# Design review of an antibody Fv against a DUF4873 protein

The antibody covered a surface of strands and loops on a DUF4873 domain-containing protein from Mycobacteriaceae. The site combined a loop bearing a proline and a tryptophan, strands carrying arginine and hydrophobic side chains, and the target's N-terminus. All structures and binding outcomes described here were computed, and none was measured in a laboratory.

Target sequence: MNPVYDGPATIRVNDAVHGARVRLTGHLDPIDGRYHWRGMVFDCHIDATLRLPQQVSVSIGDRTSNGQLTETTPWGTHGVSGVGVPPYAVD

Starting design: VH: QVQLQESGPGLVKPSQTLSLTCSFSGFSEPPDSVELGWIRQPSGKGLEWLAHILKKGRTSYNPSLKSRLTISKDTSKNQVSLKITSVTAADTAVYFCAHAQIEELGFDYWGQGTLVTVSS VL: DIQMTQSTSSLSASVGDRVTITCRASQSVSSYLNWYQQKPGKAVKLLIYYASDLYSGVPSRFSGSGSGTDYTLTISSLQQEDFATYFCQQVSGTSVTFGQGTKLEIK

Predicted complex (target, then binder):
Amino acid sequence: MNPVYDGPATIRVNDAVHGARVRLTGHLDPIDGRYHWRGMVFDCHIDATLRLPQQVSVSIGDRTSNGQLTETTPWGTHGVSGVGVPPYAVD
Amino acid sequence: QVQLQESGPGLVKPSQTLSLTCSFSGFSEPPDSVELGWIRQPSGKGLEWLAHILKKGRTSYNPSLKSRLTISKDTSKNQVSLKITSVTAADTAVYFCAHAQIEELGFDYWGQGTLVTVSS
Amino acid sequence: DIQMTQSTSSLSASVGDRVTITCRASQSVSSYLNWYQQKPGKAVKLLIYYASDLYSGVPSRFSGSGSGTDYTLTISSLQQEDFATYFCQQVSGTSVTFGQGTKLEIK
Repeated sequence: MNPVYDGPATIRVNDAVHGARVRLTGHLDPIDGRYHWRGMVFDCHIDATLRLPQQVSVSIGDRTSNGQLTETTPWGTHGVSGVGVPPYAVD
Repeated sequence: QVQLQESGPGLVKPSQTLSLTCSFSGFSEPPDSVELGWIRQPSGKGLEWLAHILKKGRTSYNPSLKSRLTISKDTSKNQVSLKITSVTAADTAVYFCAHAQIEELGFDYWGQGTLVTVSS
Repeated sequence: DIQMTQSTSSLSASVGDRVTITCRASQSVSSYLNWYQQKPGKAVKLLIYYASDLYSGVPSRFSGSGSGTDYTLTISSLQQEDFATYFCQQVSGTSVTFGQGTKLEIK
């Protein structure tokens, strides 16, 4: 499966900025008429004391979108999702 | 040439602690960066993930078994160990060591497995 | 918690057949679904990761597809060495889960 975006990103959690790699995909949801995007965050050293889900900003280049970090996987990666304009270009 | 070899006691009595060892070699990463997991399979049944040991000593455990499991690594011996306390017949299975590959969120190389039988 | 179901536990086929094995998640999950091959007395092999990506060294007759809750492994022309048990696997929150397996047997 090909993600829509696979590459570097910046994750902002409160005042802290983290470098990361993300693999994201999305779709236009027919029920609410909005774009839903989701994927996996790699190489992100999030404060272990943060409660999940955690509101975040995801930036790729000049694009920034609000989303949530979800529970940590057995590999220490994080699920991420958002609704609305994604942080990547949509054709 | 990645090699993973499981070793275990073969037979364990109920209520005892099961100790398993995985010897690893042939990885391009240093031993403290090699990430391994344990998966088991009862005879004629499916696979059950048990635990990971990841780089920087991070561990993850199957939540349903976490209270009975301890995973550790000895980098000087290139070995990862798993202990399972208070075993019962339900712990009878083939135990596999596998490389826990982050890019796939999966296991790209597995050992041959070692059978452990829990019996009085 | 996400359950992975392979509704067919055993499947008979002949060399040369096109074979499809299915895996269903109890709810929509990440696209990180993997397929494995297991033969008795042998190490388990990774075939497909991320639903459709072929692992290095795996023959091109293997392919994966699907998204959301429904995933398939396809063998386009079955070979003698392909008789084995096939498992799907996914990450479910803080755990890793496997399907029950589908045993592919000679007809």

Numbering runs sequentially along each chain and follows no antibody scheme. Antibody residues are marked heavy-chain or light-chain, and unmarked residues belong to the target.

In the starting model, both antibody chains surrounded P74 and W75. Heavy-chain CDR3 also reached R21, M40 and F42, while light-chain CDR1 and CDR2 covered M1, P3, R23 and M40. Each step was built on the current lead, meaning the best design up to that point, and compared with it.

Step 1. Heavy-chain G106I was strongly disfavored by the calculation. The glycine had only grazed W75, and with isoleucine the complex could not be modelled reliably. A branched side chain may not have fitted there, or the loop may have needed glycine's backbone freedom.

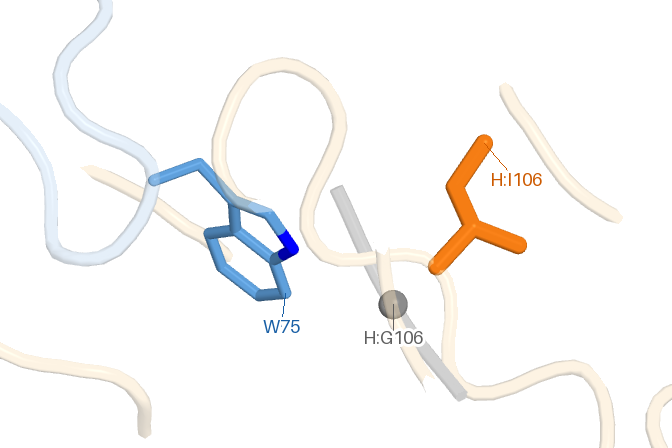
Heavy-chain G106I is overlaid on the earlier pose beside W75, with the old residue gray, the new one orange and the target blue. In every panel, a dashed line is a polar contact in that particular model; only those that persist from model to model count as bonds in the text.

Step 2. The calculation disfavored heavy-chain E103D combined with light-chain S31K and D53S. The shorter aspartate kept the R21 salt bridge and added a backbone hydrogen bond to R23, and the lysine still lay against M1. However, light-chain residue 53 lost its hydrogen bond to the M1 backbone, light-chain Y50 stopped packing against M1, and light-chain Y32 lost its hydrogen bond to R23. These losses plausibly outweighed the gain, though no single mutation could be blamed.

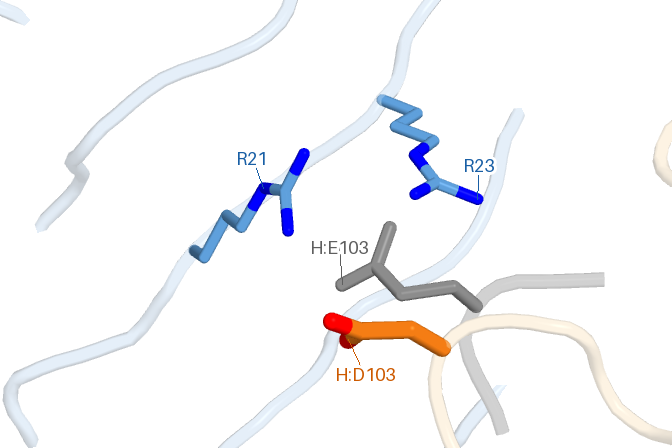
Heavy-chain E103D is shown with R21 and R23.

Step 3. Heavy-chain H52Y, E103R and L105F together were heavily disfavored. The original residues had gripped P74 and W75, paired with R21 and touched M40, whereas the variant gave no trustworthy arrangement. Larger rings may have crowded W75, and the new arginine may have been repelled by R21.

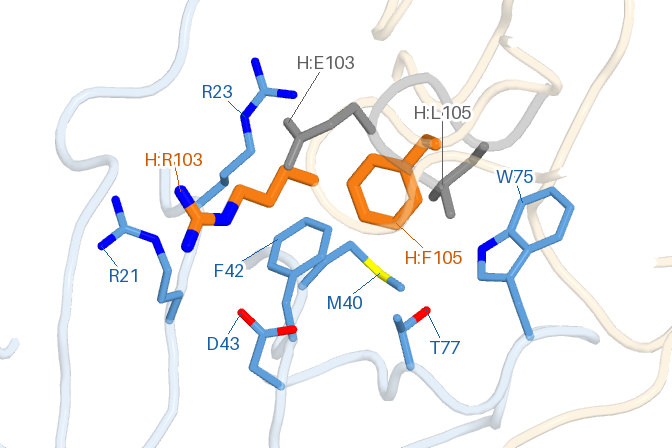
Heavy-chain E103R and L105F are shown among target residues including R21, R23, M40, F42 and W75.

Step 4. Heavy-chain I102G was also strongly disfavored. The isoleucine had rested against F42, W75 and T77, and without it the antibody's placement became uncertain. Glycine probably removed useful packing and loosened the loop.

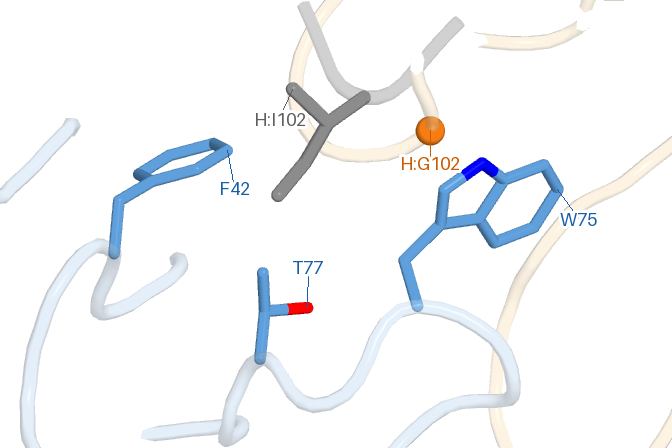
Heavy-chain I102G is overlaid on the earlier pose near F42, W75 and T77.

Step 5. The calculation was indifferent to heavy-chain E103Q, so the starting design remained the current lead. The R21 salt bridge became a hydrogen bond, and the residue's backbone gained a hydrogen bond to R23. Neutral polar contacts apparently served about as well as the charge.

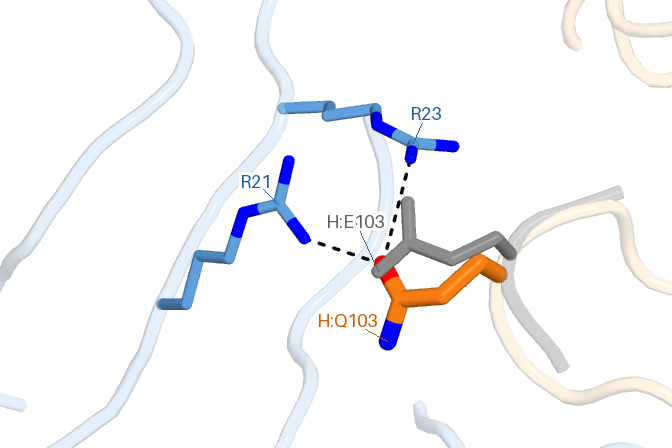
Heavy-chain E103Q is shown beside R21 and R23.

Step 6. Heavy-chain L105P was favored by the calculation and gave the new lead. Leucine had contacted M40 and W75, while proline contacted F42 and W75. The R21 salt bridge passed from heavy-chain E103, which now bonded to R21 through its backbone, to heavy-chain E104. Heavy-chain R58 gained a hydrogen bond to the I46 backbone, although heavy-chain S60 lost its bond to P74 and heavy-chain I102 left T77. Because proline restricts the backbone, it may have settled the loop into a better-fitting shape.

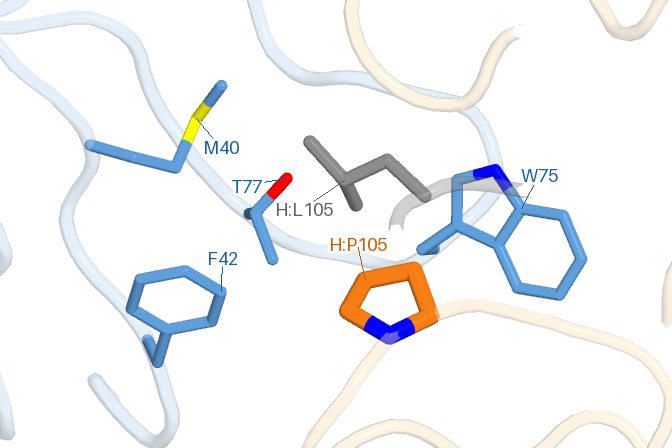
Heavy-chain L105P is shown with M40, F42, W75 and T77.

Step 7. The pair heavy-chain H52W and S60N was sharply disfavored. Histidine had hydrogen-bonded to the P74 backbone and packed against P74 and W75, and serine had touched P74. No dependable complex emerged for the variant. Tryptophan was plausibly too bulky for the histidine's place, although its effect was not isolated.

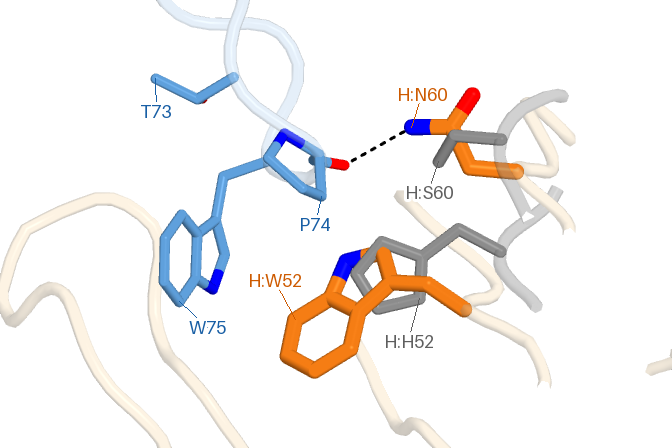
Heavy-chain H52W and S60N are shown near T73, P74 and W75.

Step 8. The calculation favored light-chain S30D, which was carried forward. Serine had made no lasting target contact, but aspartate formed a salt bridge with R38, and light-chain S31 gained a hydrogen bond to the M1 backbone. Giving another target arginine an acidic partner probably explained the gain.

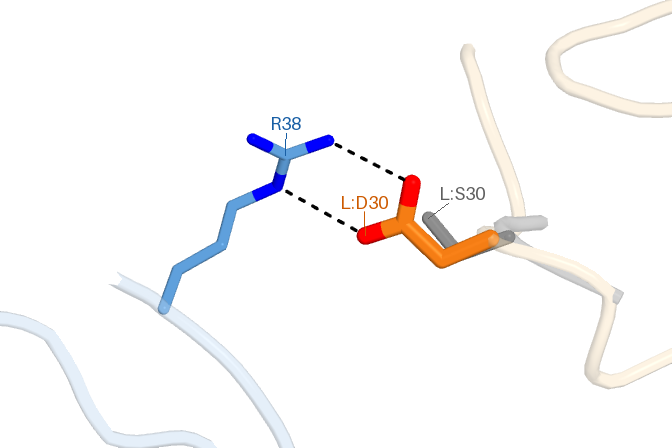
Light-chain S30D is shown with R38.

Step 9. Light-chain Y50M, S92N and G93Q were strongly disfavored as a set. Methionine touched M1 where tyrosine had lain against R23, asparagine lost the serine's faint contacts, and glutamine, like glycine, only brushed T73 and P74. Heavy-chain P105 left F42 and heavy-chain E104 lost its R21 salt bridge, while heavy-chain E103 paired with both R21 and R23. Those new salt bridges seemingly could not offset the lost packing.

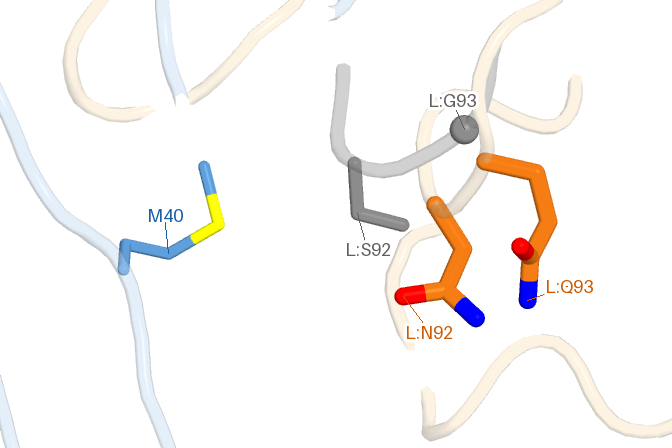
Light-chain G93Q and S92N are shown with M40.

Step 10. Heavy-chain I102T with light-chain S31G was favored, and both mutations joined the current lead. Threonine kept the W75 contact, suggesting that a smaller branched side chain sufficed where glycine had not. Light-chain G31 gave up a hydrogen bond to M1, but light-chain Y50 and A51 now packed against M1, and light-chain D30 against R38. Removing the serine may have let these loops sit closer, though the two mutations' shares were unknown.

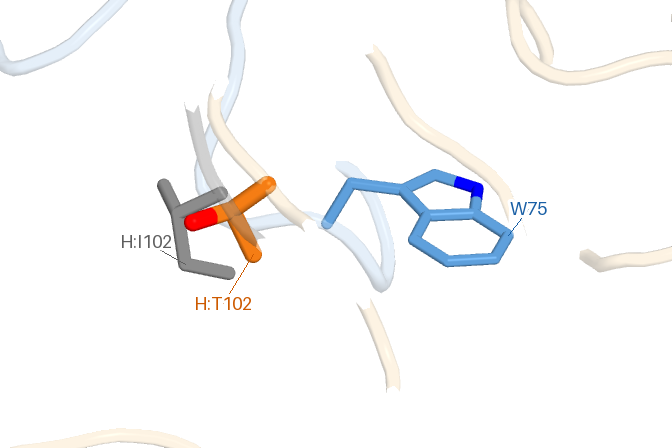
Heavy-chain I102T is shown beside W75.

Step 11. Light-chain V91T was neither favored nor disfavored and was not kept. Threonine, similar in shape to valine, preserved the W75 contact. Light-chain Y32 gained packing against R23, light-chain D30 lost packing against R38, and heavy-chain E103 approached the like-charged D43. These shifts may have cancelled out.

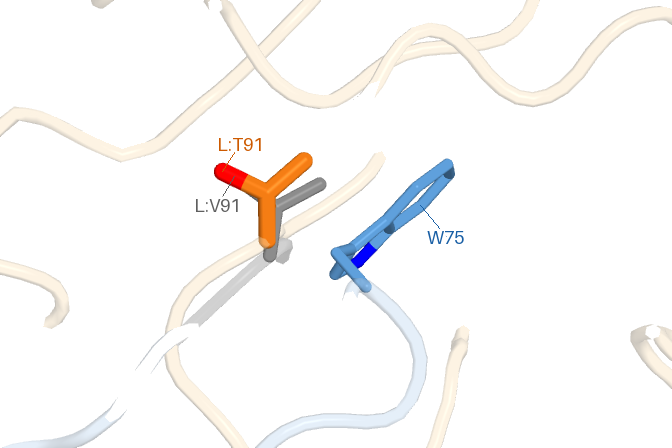
Light-chain V91T is shown beside W75.

Step 12. Light-chain V29I left the prediction essentially unchanged, and the current lead stood. Neither side chain made steady contact with the target, and new packing between light-chain Y32 and R23 brought no evident benefit.

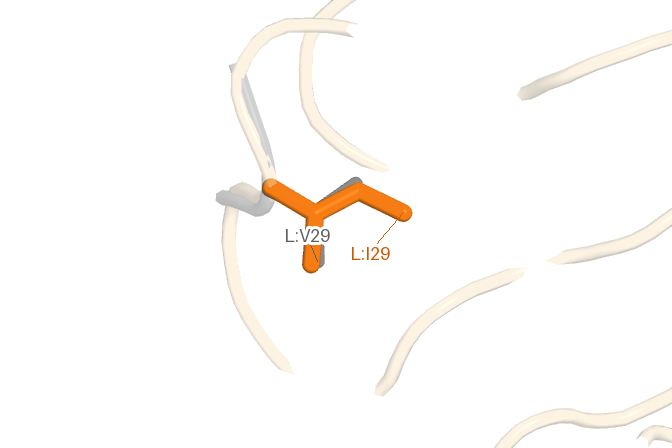
Light-chain V29I is shown with no target residue near enough to draw.

Step 13. The calculation strongly disfavored heavy-chain H52W with light-chain S52W and V96I. The histidine and valine had both held P74 and W75, and the serine had hydrogen-bonded to the M1 backbone. With all three enlarged, the antibody could not be placed with confidence. As in step 7, crowding at heavy-chain position 52 was a plausible but unproven cause.

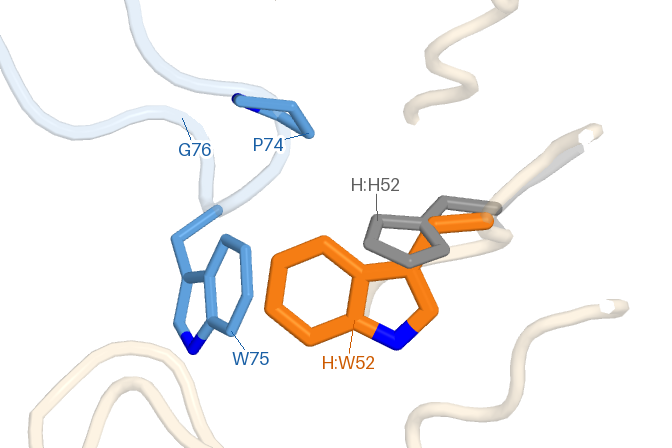
Heavy-chain H52W is shown with P74, W75 and G76.

Step 14. Heavy-chain Q101N with light-chain V91S and S92W was favored, and all three were retained. The first two mutations preserved a glancing contact and a packing contact with W75, respectively. Light-chain S92 had only skimmed M40 and T73, whereas tryptophan lay across R38, G39 and M40. Light-chain Y50 and D53 regained hydrogen bonds to the M1 backbone, and the tyrosine again reached P3. The broad ring covering the strand was the likeliest contributor, but it was not tested alone.

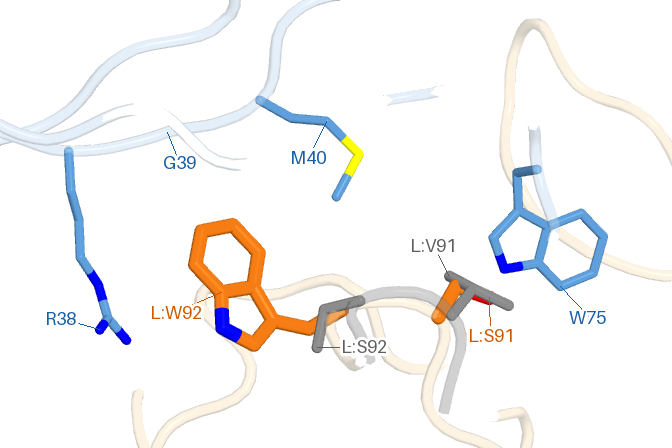
Light-chain S92W and V91S are shown with R38, G39, M40 and W75.

Step 15. Light-chain S95F came out neutral in the calculation and was not adopted. Phenylalanine only brushed P74, as serine had, so its ring apparently found little to cover.

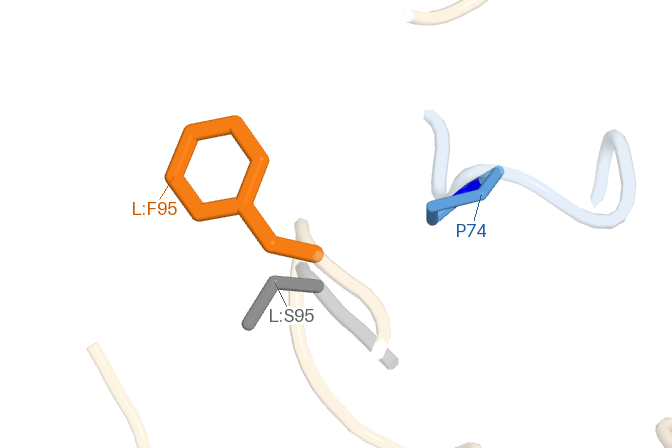
Light-chain S95F is shown near P74.

The best design was the one from step 14, which the calculation strongly favored over the start and modelled with a confident interface. It carried heavy-chain Q101N, I102T and L105P, and light-chain S30D, S31G, V91S and S92W.

Final design: VH: QVQLQESGPGLVKPSQTLSLTCSFSGFSEPPDSVELGWIRQPSGKGLEWLAHILKKGRTSYNPSLKSRLTISKDTSKNQVSLKITSVTAADTAVYFCAHANTEEPGFDYWGQGTLVTVSS VL: DIQMTQSTSSLSASVGDRVTITCRASQSVDGYLNWYQQKPGKAVKLLIYYASDLYSGVPSRFSGSGSGTDYTLTISSLQQEDFATYFCQQSWGTSVTFGQGTKLEIK

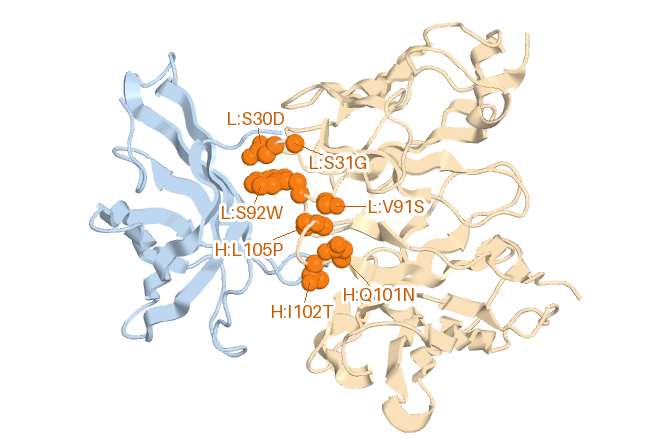
The final complex is shown with the target pale blue, the antibody pale orange and side chains that differ from the start as orange spheres.

Overall, the predictions favored a close-fitting pocket for P74 and W75, lined by heavy-chain W49, H52, L54, S60, A100, T102, P105 and F107 and light-chain S91 and V96. Within heavy-chain CDR3, they favored a branched side chain at 102, proline at 105 and glycine at 106. On the strands, the preferred designs met arginines with acids, placing heavy-chain E104 at R21 and R23 and light-chain D30 at R38. They also covered this surface with aromatic rings at light-chain positions 32, 50 and 92, and held the M1 backbone through hydrogen bonds from light-chain Y50, S52 and D53.

The changes to avoid, by these predictions, were bulk at heavy-chain 106 and loss of the side chain at heavy-chain 102. Larger rings at heavy-chain 52 and replacement of light-chain Y50 or D53 also warranted caution, although each was disfavored only in combination with other mutations.